How does a nanobody grip a stretch of protein where greasy side chains alternate with exposed backbone and positive charges? Nonpolar groups favor burial, while backbone amides need hydrogen-bond partners if they are to give up water. That was the problem posed by this histidine kinase/HSP90-like ATPase domain-containing protein from Planctomycetota.

The target: MSHHWIDPKACQSLAILVETVSCALLTQHSSPICVEVDVEPELPVPGDGEKIADLVRNMVGQAIEHMGSKGGELMITAVDSATGVELEIADSGPALEERHTTIPFAAAALGAKVRWQNCPQGGVAATVAFRPQAGASRMAA

The starting nanobody: QVQLVESGGGLVQAGGSLRLSCAASGFTFSNALMAWYRQAPGKEREWVAAILLSDGSTKYADSVKGRFTISRDNAKNTVYLQMNSLKPEDTAVYYCYVQAQSSYWGQGTQVTVSA

Predicted starting complex, target first:
């Protein structure tokens, strides 16, 4: 695993930002967590990089905490749709009814919406819907 | 049914103060995030301040730190924005926002700061 520290203001890849933040959190924890990041390398960071790094740090941190000392699996995915980028952070921890979730301040700062859902196979998925980014890249939509 | 009712906007001279209120009804927001946003003419809506109703913790945009204070009265399901040392660039429509089970916006209240 790379020990590179990134400047969130300079990072343009959502995949790299997510991997770097998640790796940093996991090096601080002894729980056996298997992390998988499936985000297209070319997908741009959908807003202010510092705020998005804070949001990812909070959301992944909550997932790690809910999985507890038992650990588990963490799956991070993203899609770019007509309504904007949607980031999903899925963990193998307890059902929503048995956890306390907190909306991160960074989501408010970004104008992003956060929701949690139970996964059919167990665990919980947190979804962040980012605001559409200004520009011509959405002409087909 | 959730309702957000903003009040306290108006015209004030630079250096002055205003307090905005956002009364929430329809259910208890004990696990909600409440926030203020503002939108000046021709600009994108921007976040100003937020409060977590669960523990009372707060966070502010850099442009308002030290001048604005967000607070709550849980008994009244009301959130306040105390705005001190107002500047003309604070002129905007201020919107109350809540994210809980769903997200809701208020109708907005105009704040105008004259030079």
């Amino acid at each position: 695993m790379s020990h590179h520290w990134i400047d969130p203001k300079a990072c343009q890849s959502l995949a790299i930002l997510v991997e770097t933040v998640s790796c940093a959190l996991l090096t601080q924890h002894s729980s056996p967590i298997c992390v998988e990041v499936d985000v297209e390398p070319e997908l741009p960071v959908p807003g202010d990089g510092e705020k998005i790094a804070d949001l990812v740090r909070n959301m992944v941190g909550q997932a790690i905490e809910h999985m507890g000392s038992k650990g588990g699996e963490l799956m991070i995915t993203a899609v770019d749709s007509a309504t904007g980028v949607e980031l999903e952070i899925a963990d193998s921890g307890p059902a929503l009814e048995e956890r306390h979730t907190t909306i991160p301040f960074a989501a408010a700062a970004l104008g992003a919406k956060v929701r949690w859902q139970n996964c059919p196979q167990g665990g919980v998925a947190a979804t962040v819907a980012f605001r559409p980014q200004a520009g011509a890249s959405r002409m087909a939509a | 049914q959730v309702q957000l009712v903003e009040s306290g906007g108006g015209l004030v001279q630079a250096g002055g103060s205003l307090r905005l209120s956002c009364a929430a009804s329809g259910f208890t927001f004990s696990n909600a995030l409440m926030a203020w946003y503002r939108q000046a003419p021709g600009k994108e809506r921007e976040w100003v301040a937020a409060i977590l109703l669960s523990d009372g913790s707060t966070k502010y945009a850099d442009s308002v730190k030290g001048r604005f204070t967000i607070s709550r009265d849980n008994a009244k399901n009301t959130v306040y924005l105390q705005m001190n040392s107002l500047k003309p660039e604070d002129t905007a429509v201020y919107y109350c926002y809540v994210q809980a089970q769903s997200s809701y916006w208020g109708q907005g209240t105009q704040v105008t700061v004259s030079a």

Every structure and outcome here came from a computer model's assessment of the interface, not from measurement. Residues are numbered sequentially along each chain, without an antibody numbering scheme.

At the outset, the binder's Leu33, Ala50, Leu52, Ser57 and Lys59 surrounded the target's Phe105, while framework residues Tyr37 and Trp47 met the target's helical Ala108. Each candidate was compared with the baseline, the best design up to that point.

## Ile51Tyr/Leu52Phe/Ser57Gly

With Ile51Tyr/Leu52Phe/Ser57Gly in CDR2, predicted affinity was much lower. Leu52 had rested against the target's Thr102 and Phe105, and Ser57 against Phe105, which Ile51 only grazed. The model could not place this candidate reliably, so no individual swap could be blamed.

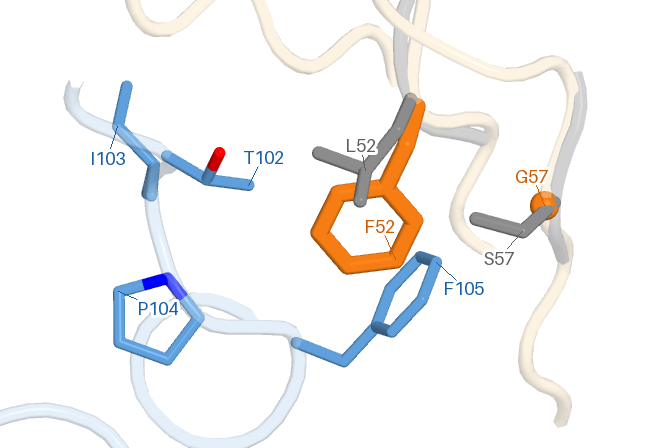
Leu52Phe and Ser57Gly overlaid on the baseline pose near target Thr102, Ile103 and Phe105, with old side chains gray, new ones orange and target residues blue. In every panel, a dashed line is a polar contact in that particular model; the description keeps to bonds found in a majority of the models.

## Leu52Gln/Ser103Trp

Pairing Leu52Gln in CDR2 with Ser103Trp in CDR3 improved predicted binding. Gln52 gave up the target's Thr102 but stayed against Phe105, and its amide made a hydrogen bond to the Ile103 backbone that leucine's side chain could not. Trp103 leaned on the target's Lys113, which serine had only brushed, while the binder's Leu33 lost touch with Ala108. Either swap could have driven the gain, and both entered the baseline.

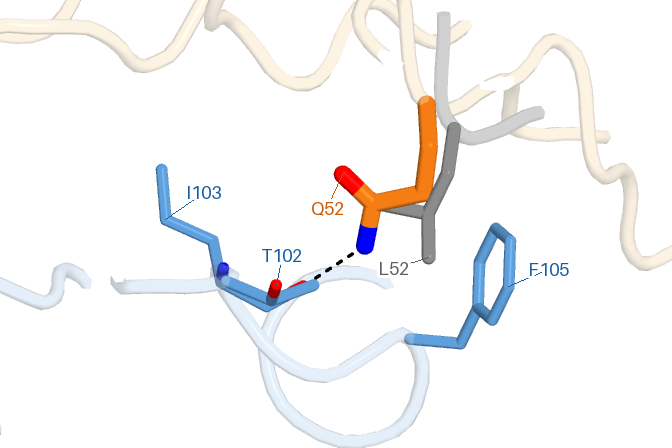
Leu52Gln beside target Thr102, Ile103 and Phe105.

## Ala35Gly

Ala35Gly, at the end of CDR1, gave higher predicted affinity and was kept. Neither residue had a lasting contact with the target. Elsewhere, the binder's Asn31, Tyr37 and Gln99 gained hydrogen bonds to the backbone of target Thr101, Gly111 and Ala108, respectively, and Gln99 lost its bond to Val114. Removing a methyl group may have let neighboring residues settle differently.

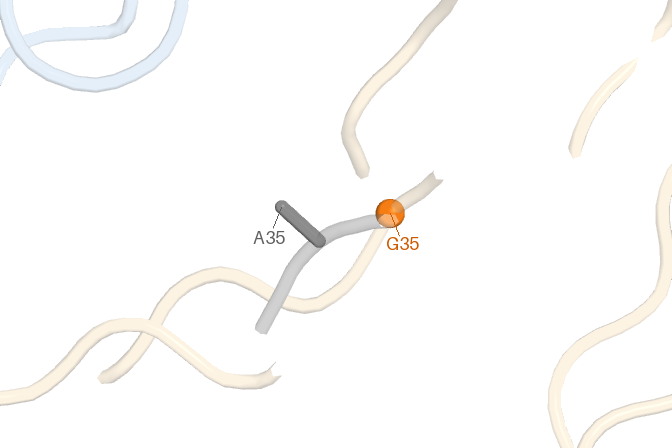
Ala35Gly, with no target residue near enough to show.

## Leu33Lys/Ala50Leu/Trp103Ile

Leu33Lys/Ala50Leu/Trp103Ile was predicted to be very harmful. In the baseline, CDR1's Leu33 covered target Ile103 and Phe105, Ala50 adjoined Phe105, and Trp103 now spanned Ala108 and Gly111 through Lys113, hydrogen-bonding to the Ala112 backbone. No dependable pose emerged. Added charge, crowding or the missing indole could each have been responsible.

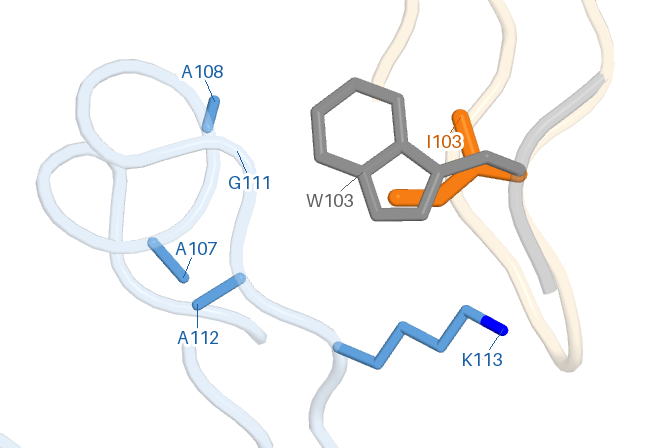
Trp103Ile overlaid on the baseline pose near target Ala108, Gly111, Ala112 and Lys113.

## Ser102Asp

Ser102Asp in CDR3 left predicted binding essentially unchanged, and the baseline stood. Serine had no regular partner, whereas aspartate formed a salt bridge with the target's Lys113. An exposed ion pair often barely repays the water it displaces, which may explain the indifference.

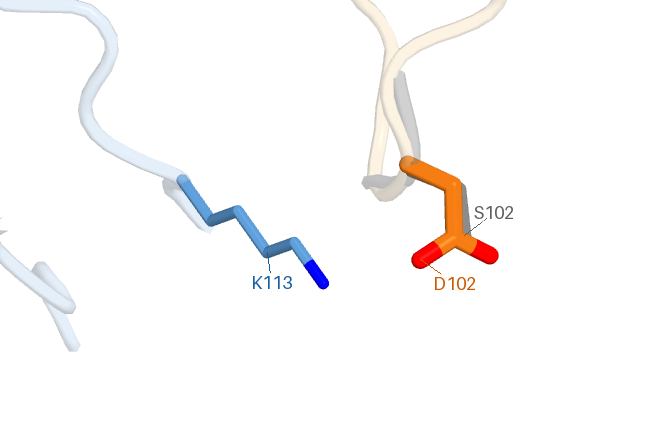
Ser102Asp beside target Lys113.

## Trp103Glu

Predicted affinity was lower with Trp103Glu. Glutamate also formed a salt bridge with the target's Lys113, but surrendered tryptophan's broad coverage and its bond to Ala112. The binder's Tyr37 lost its hydrogen bond to Gly111, and Gln99 traded the Ala108 and Ala112 backbone for Val114. Charge apparently could not replace a large, flat ring here.

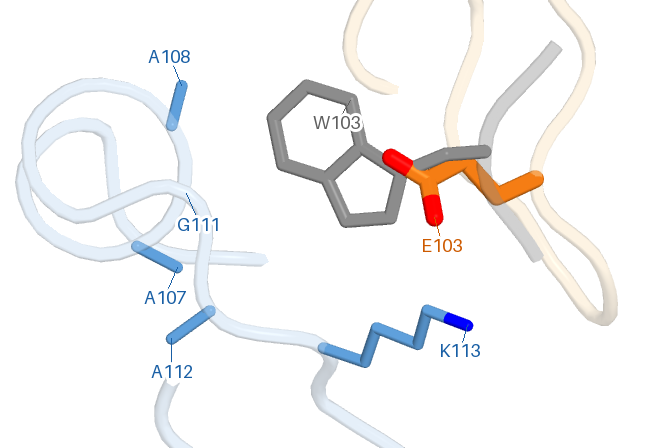
Trp103Glu beside target Ala108, Gly111, Ala112 and Lys113.

## Leu33Phe/Tyr97Glu/Trp103Tyr

Leu33Phe/Tyr97Glu/Trp103Tyr sharply reduced predicted binding. Phe33 retained leucine's partners and added target Ala108, but Glu97, in CDR3, abandoned tyrosine's contact with that alanine and scarcely reached Lys113. Tyr103 kept only Lys113 from tryptophan's footprint and bonded to the Val114 backbone. The pose shifted, and the hydrogen bonds gained with Ala35Gly disappeared.

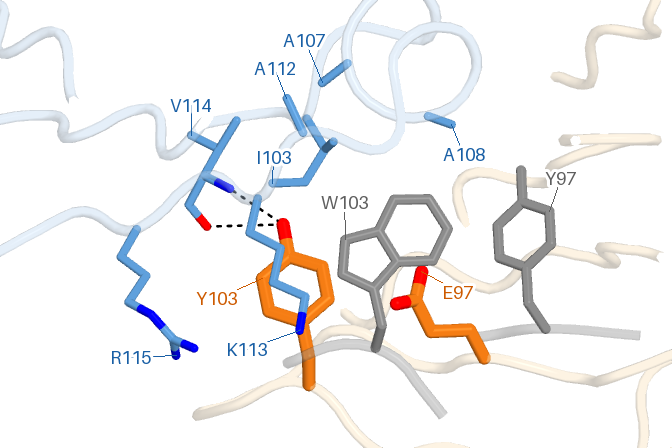
Trp103Tyr and Tyr97Glu near target Ala108, Ala112, Lys113 and Val114.

## Ser57Ala/Lys59Arg/Tyr97Leu

Ser57Ala/Lys59Arg/Tyr97Leu was predicted to diminish binding greatly. In CDR2, Ala57 sat closer against the target's Phe105 than serine had, and Arg59 preserved lysine's contact there. Leu97, however, no longer met Ala108. The binder's Tyr37 lost its bond to Gly111, and Gln99 let go of Ile103 and Ala108. That made the missing tyrosine a suspect, though it had not been changed alone.

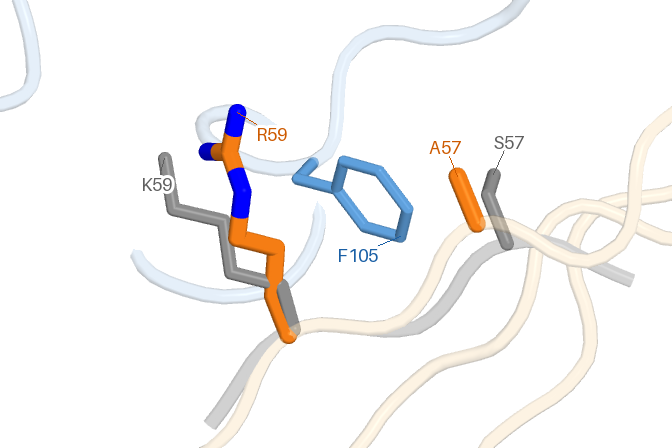
Lys59Arg and Ser57Ala beside target Phe105.

## Leu33Lys/Ser57Val

For Leu33Lys/Ser57Val, predicted affinity fell steeply, and the binding geometry was left uncertain. Leu33 had covered the target's Ile103 and Phe105, while Ser57 only skimmed the ring. Burying an ammonium group on that oily surface would plausibly be costly, although valine may have contributed.

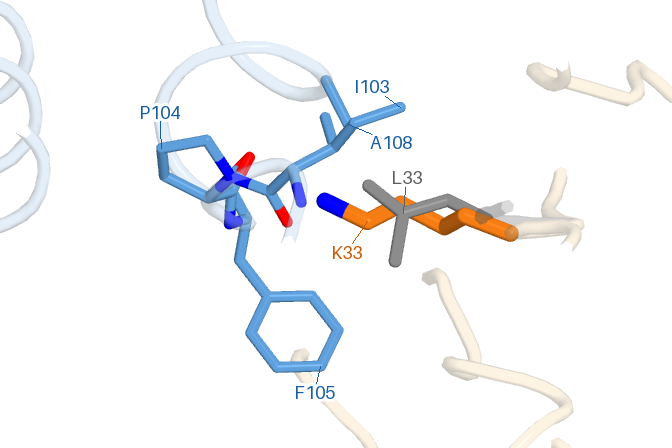
Leu33Lys overlaid on the baseline pose near target Ile103, Phe105 and Ala108.

## Leu33Asp/Ser57Tyr/Trp103Tyr

Predicted binding was severely reduced by Leu33Asp/Ser57Tyr/Trp103Tyr. These swaps put negative charge where leucine had met target Ile103, added bulk near Phe105, and shrank the ring that had covered Ala112 and Lys113. With no trustworthy complex to inspect, their effects could not be separated.

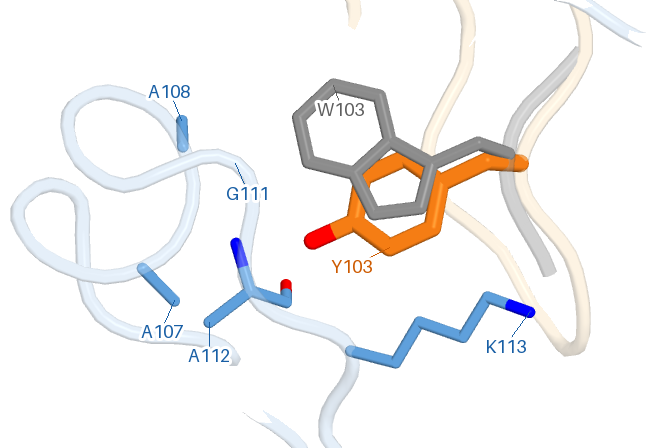
Trp103Tyr overlaid on the baseline pose near target Ala108, Gly111, Ala112 and Lys113.

## Ala50Pro

On its own, Ala50Pro was predicted to be highly harmful. Alanine had tucked its methyl against the target's Phe105, and with proline the model found no convincing arrangement. Proline lacks a backbone NH and restricts the chain, so it may have distorted the strand leading into CDR2.

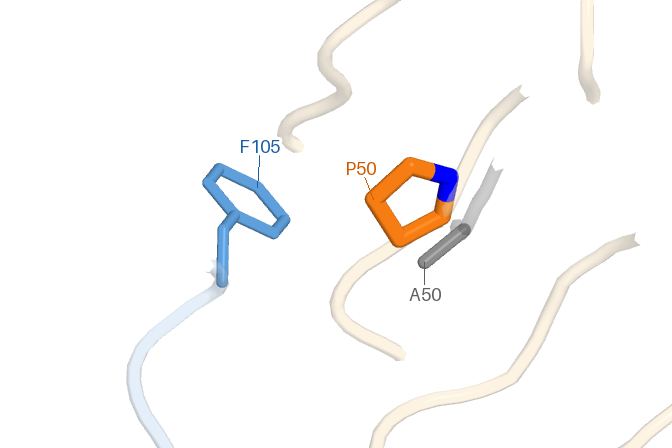
Ala50Pro overlaid on the baseline pose beside target Phe105.

## Thr58Ile/Gln99Leu/Gln101Glu

Thr58Ile/Gln99Leu/Gln101Glu was predicted to boost binding, and all three swaps joined the baseline. In CDR3, Leu99 kept target Ile103 and exchanged glutamine's backbone hydrogen bonds for nonpolar contact with Ala107 and Ala108. Glu101 lay against the target's Arg115 as glutamine had, with complementary charge but no evident salt bridge. CDR2's Ile58, like threonine, hardly met Phe105. Leucine's fit to a hydrophobic patch was an appealing explanation, but it was not isolated.

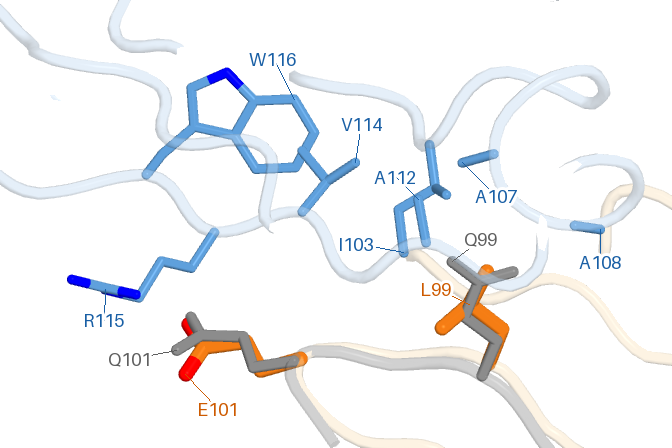
Gln99Leu and Gln101Glu near target Ile103, Ala107, Ala108 and Arg115.

## Ala50Ser/Leu99Ile

Ala50Ser/Leu99Ile made predicted affinity far lower. Ser50 still touched the target's Phe105, Ile99 kept Ile103 and Ala108 but lost Ala107, and the binder's Gln52 picked up Thr102. Such modest changes did not fully explain the drop. A hydroxyl in greasy surroundings, or isoleucine's branch near the backbone, may have fitted poorly.

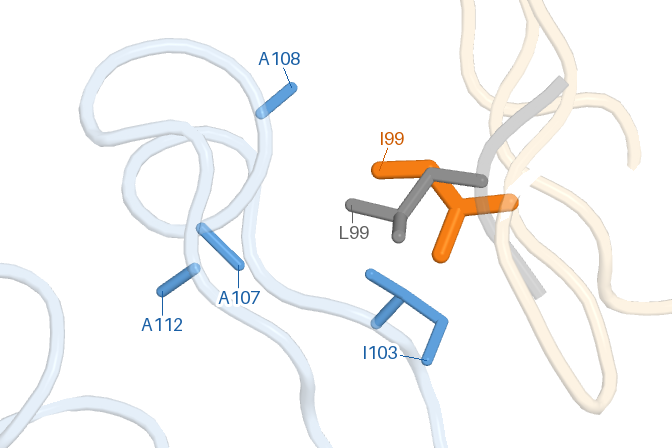
Leu99Ile beside target Ile103, Ala107 and Ala108.

## Ala50Leu/Lys59Trp/Glu101Val

Ala50Leu/Lys59Trp/Glu101Val also brought a large reduction in predicted binding, and yielded no credible pose. Ala50 and Lys59 had both flanked the target's Phe105, so enlarging them may have crowded it. Valine also removed the acid that had lain against Arg115.

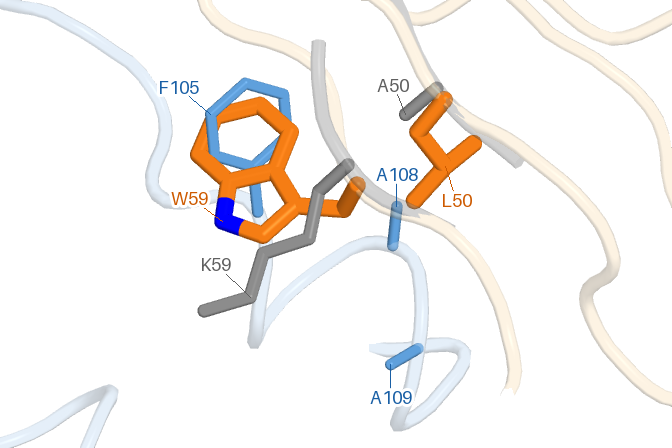
Lys59Trp and Ala50Leu overlaid on the baseline pose near target Phe105, Ala108 and Ala109.

## Lys59Arg

Taken alone, Lys59Arg was predicted to be harmless, though no gain, and was not adopted. Both long, positive side chains lay against the target's Phe105. This suggested that the loss with Ser57Ala/Lys59Arg/Tyr97Leu, on an earlier baseline, came from the other swaps.

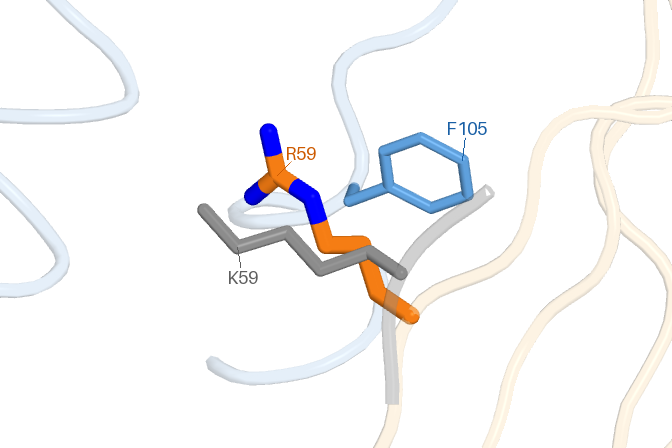
Lys59Arg beside target Phe105.

## Tyr97Asn

Tyr97Asn lowered predicted affinity drastically. Tyrosine had pressed against the target's Ala108, while the shorter asparagine found no stable partner, and the binder's Trp103 lost its bond to Ala112. New contacts from binder Tyr37 to Ala108 and binder Glu44 to Arg131 did not compensate. As the glutamate and leucine candidates had hinted, the ring seemed to support the surrounding interface.

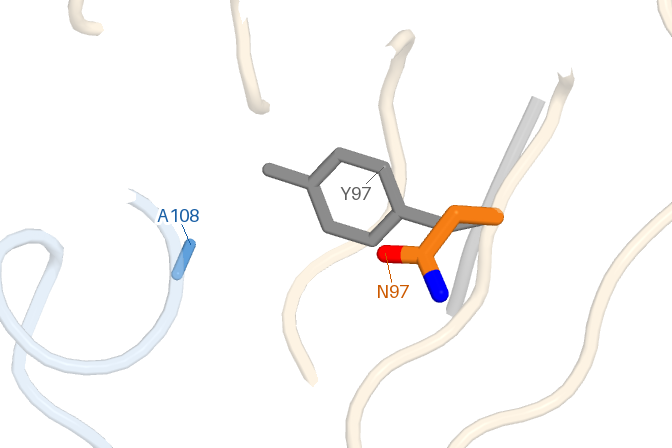
Tyr97Asn beside target Ala108.

## Ser102Arg

With Ser102Arg, predicted binding was about the same, so serine stayed. Serine had only glanced off the target's Lys113, and arginine made no persistent contact. Since either charge was tolerated, this position probably faced mostly solvent.

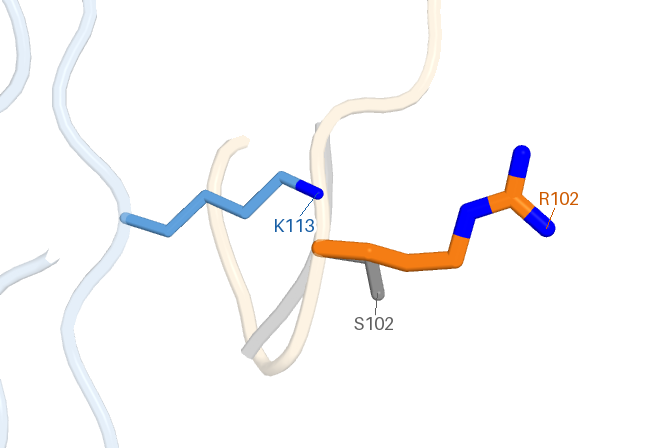
Ser102Arg near target Lys113.

## What the target favored

The best design carried Ala35Gly/Leu52Gln/Thr58Ile/Gln99Leu/Gln101Glu/Ser103Trp, with a confidently modelled interface and far higher predicted affinity than the start.

Its sequence: QVQLVESGGGLVQAGGSLRLSCAASGFTFSNALMGWYRQAPGKEREWVAAIQLSDGSIKYADSVKGRFTISRDNAKNTVYLQMNSLKPEDTAVYYCYVLAESWYWGQGTQVTVSA

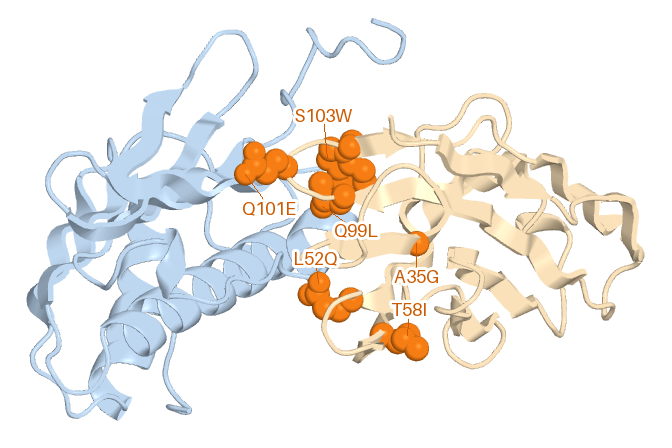
The final complex, with the target pale blue, the binder pale orange and side chains that differ from the start as orange spheres.

The predictions favored a close, largely nonpolar fit around the target's Ile103, Phe105 and Ala108, edged with hydrogen bonds to its backbone. On the binder, that meant leucine at 33 and 99, alanine at 50, glutamine at 52, and lysine or arginine at 59, although the preferences at 33, 52 and 99 rested on combined swaps. The clearest single-swap evidence supported tyrosine at 97 against target Ala108, tryptophan at 103 across Gly111 through Lys113, and glycine at 35, which seemed to act indirectly. The binder's Asn31, Tyr37 and Trp47 completed the grip.

The predictions argued against proline at binder position 50 and against replacing the rings at 97 and 103 with smaller polar groups. More tentatively, they disfavored charge at 33 and extra bulk around the target's Phe105. Salt bridges to the target's Lys113 brought no predicted gain, and here shape and backbone pairing appeared to matter more.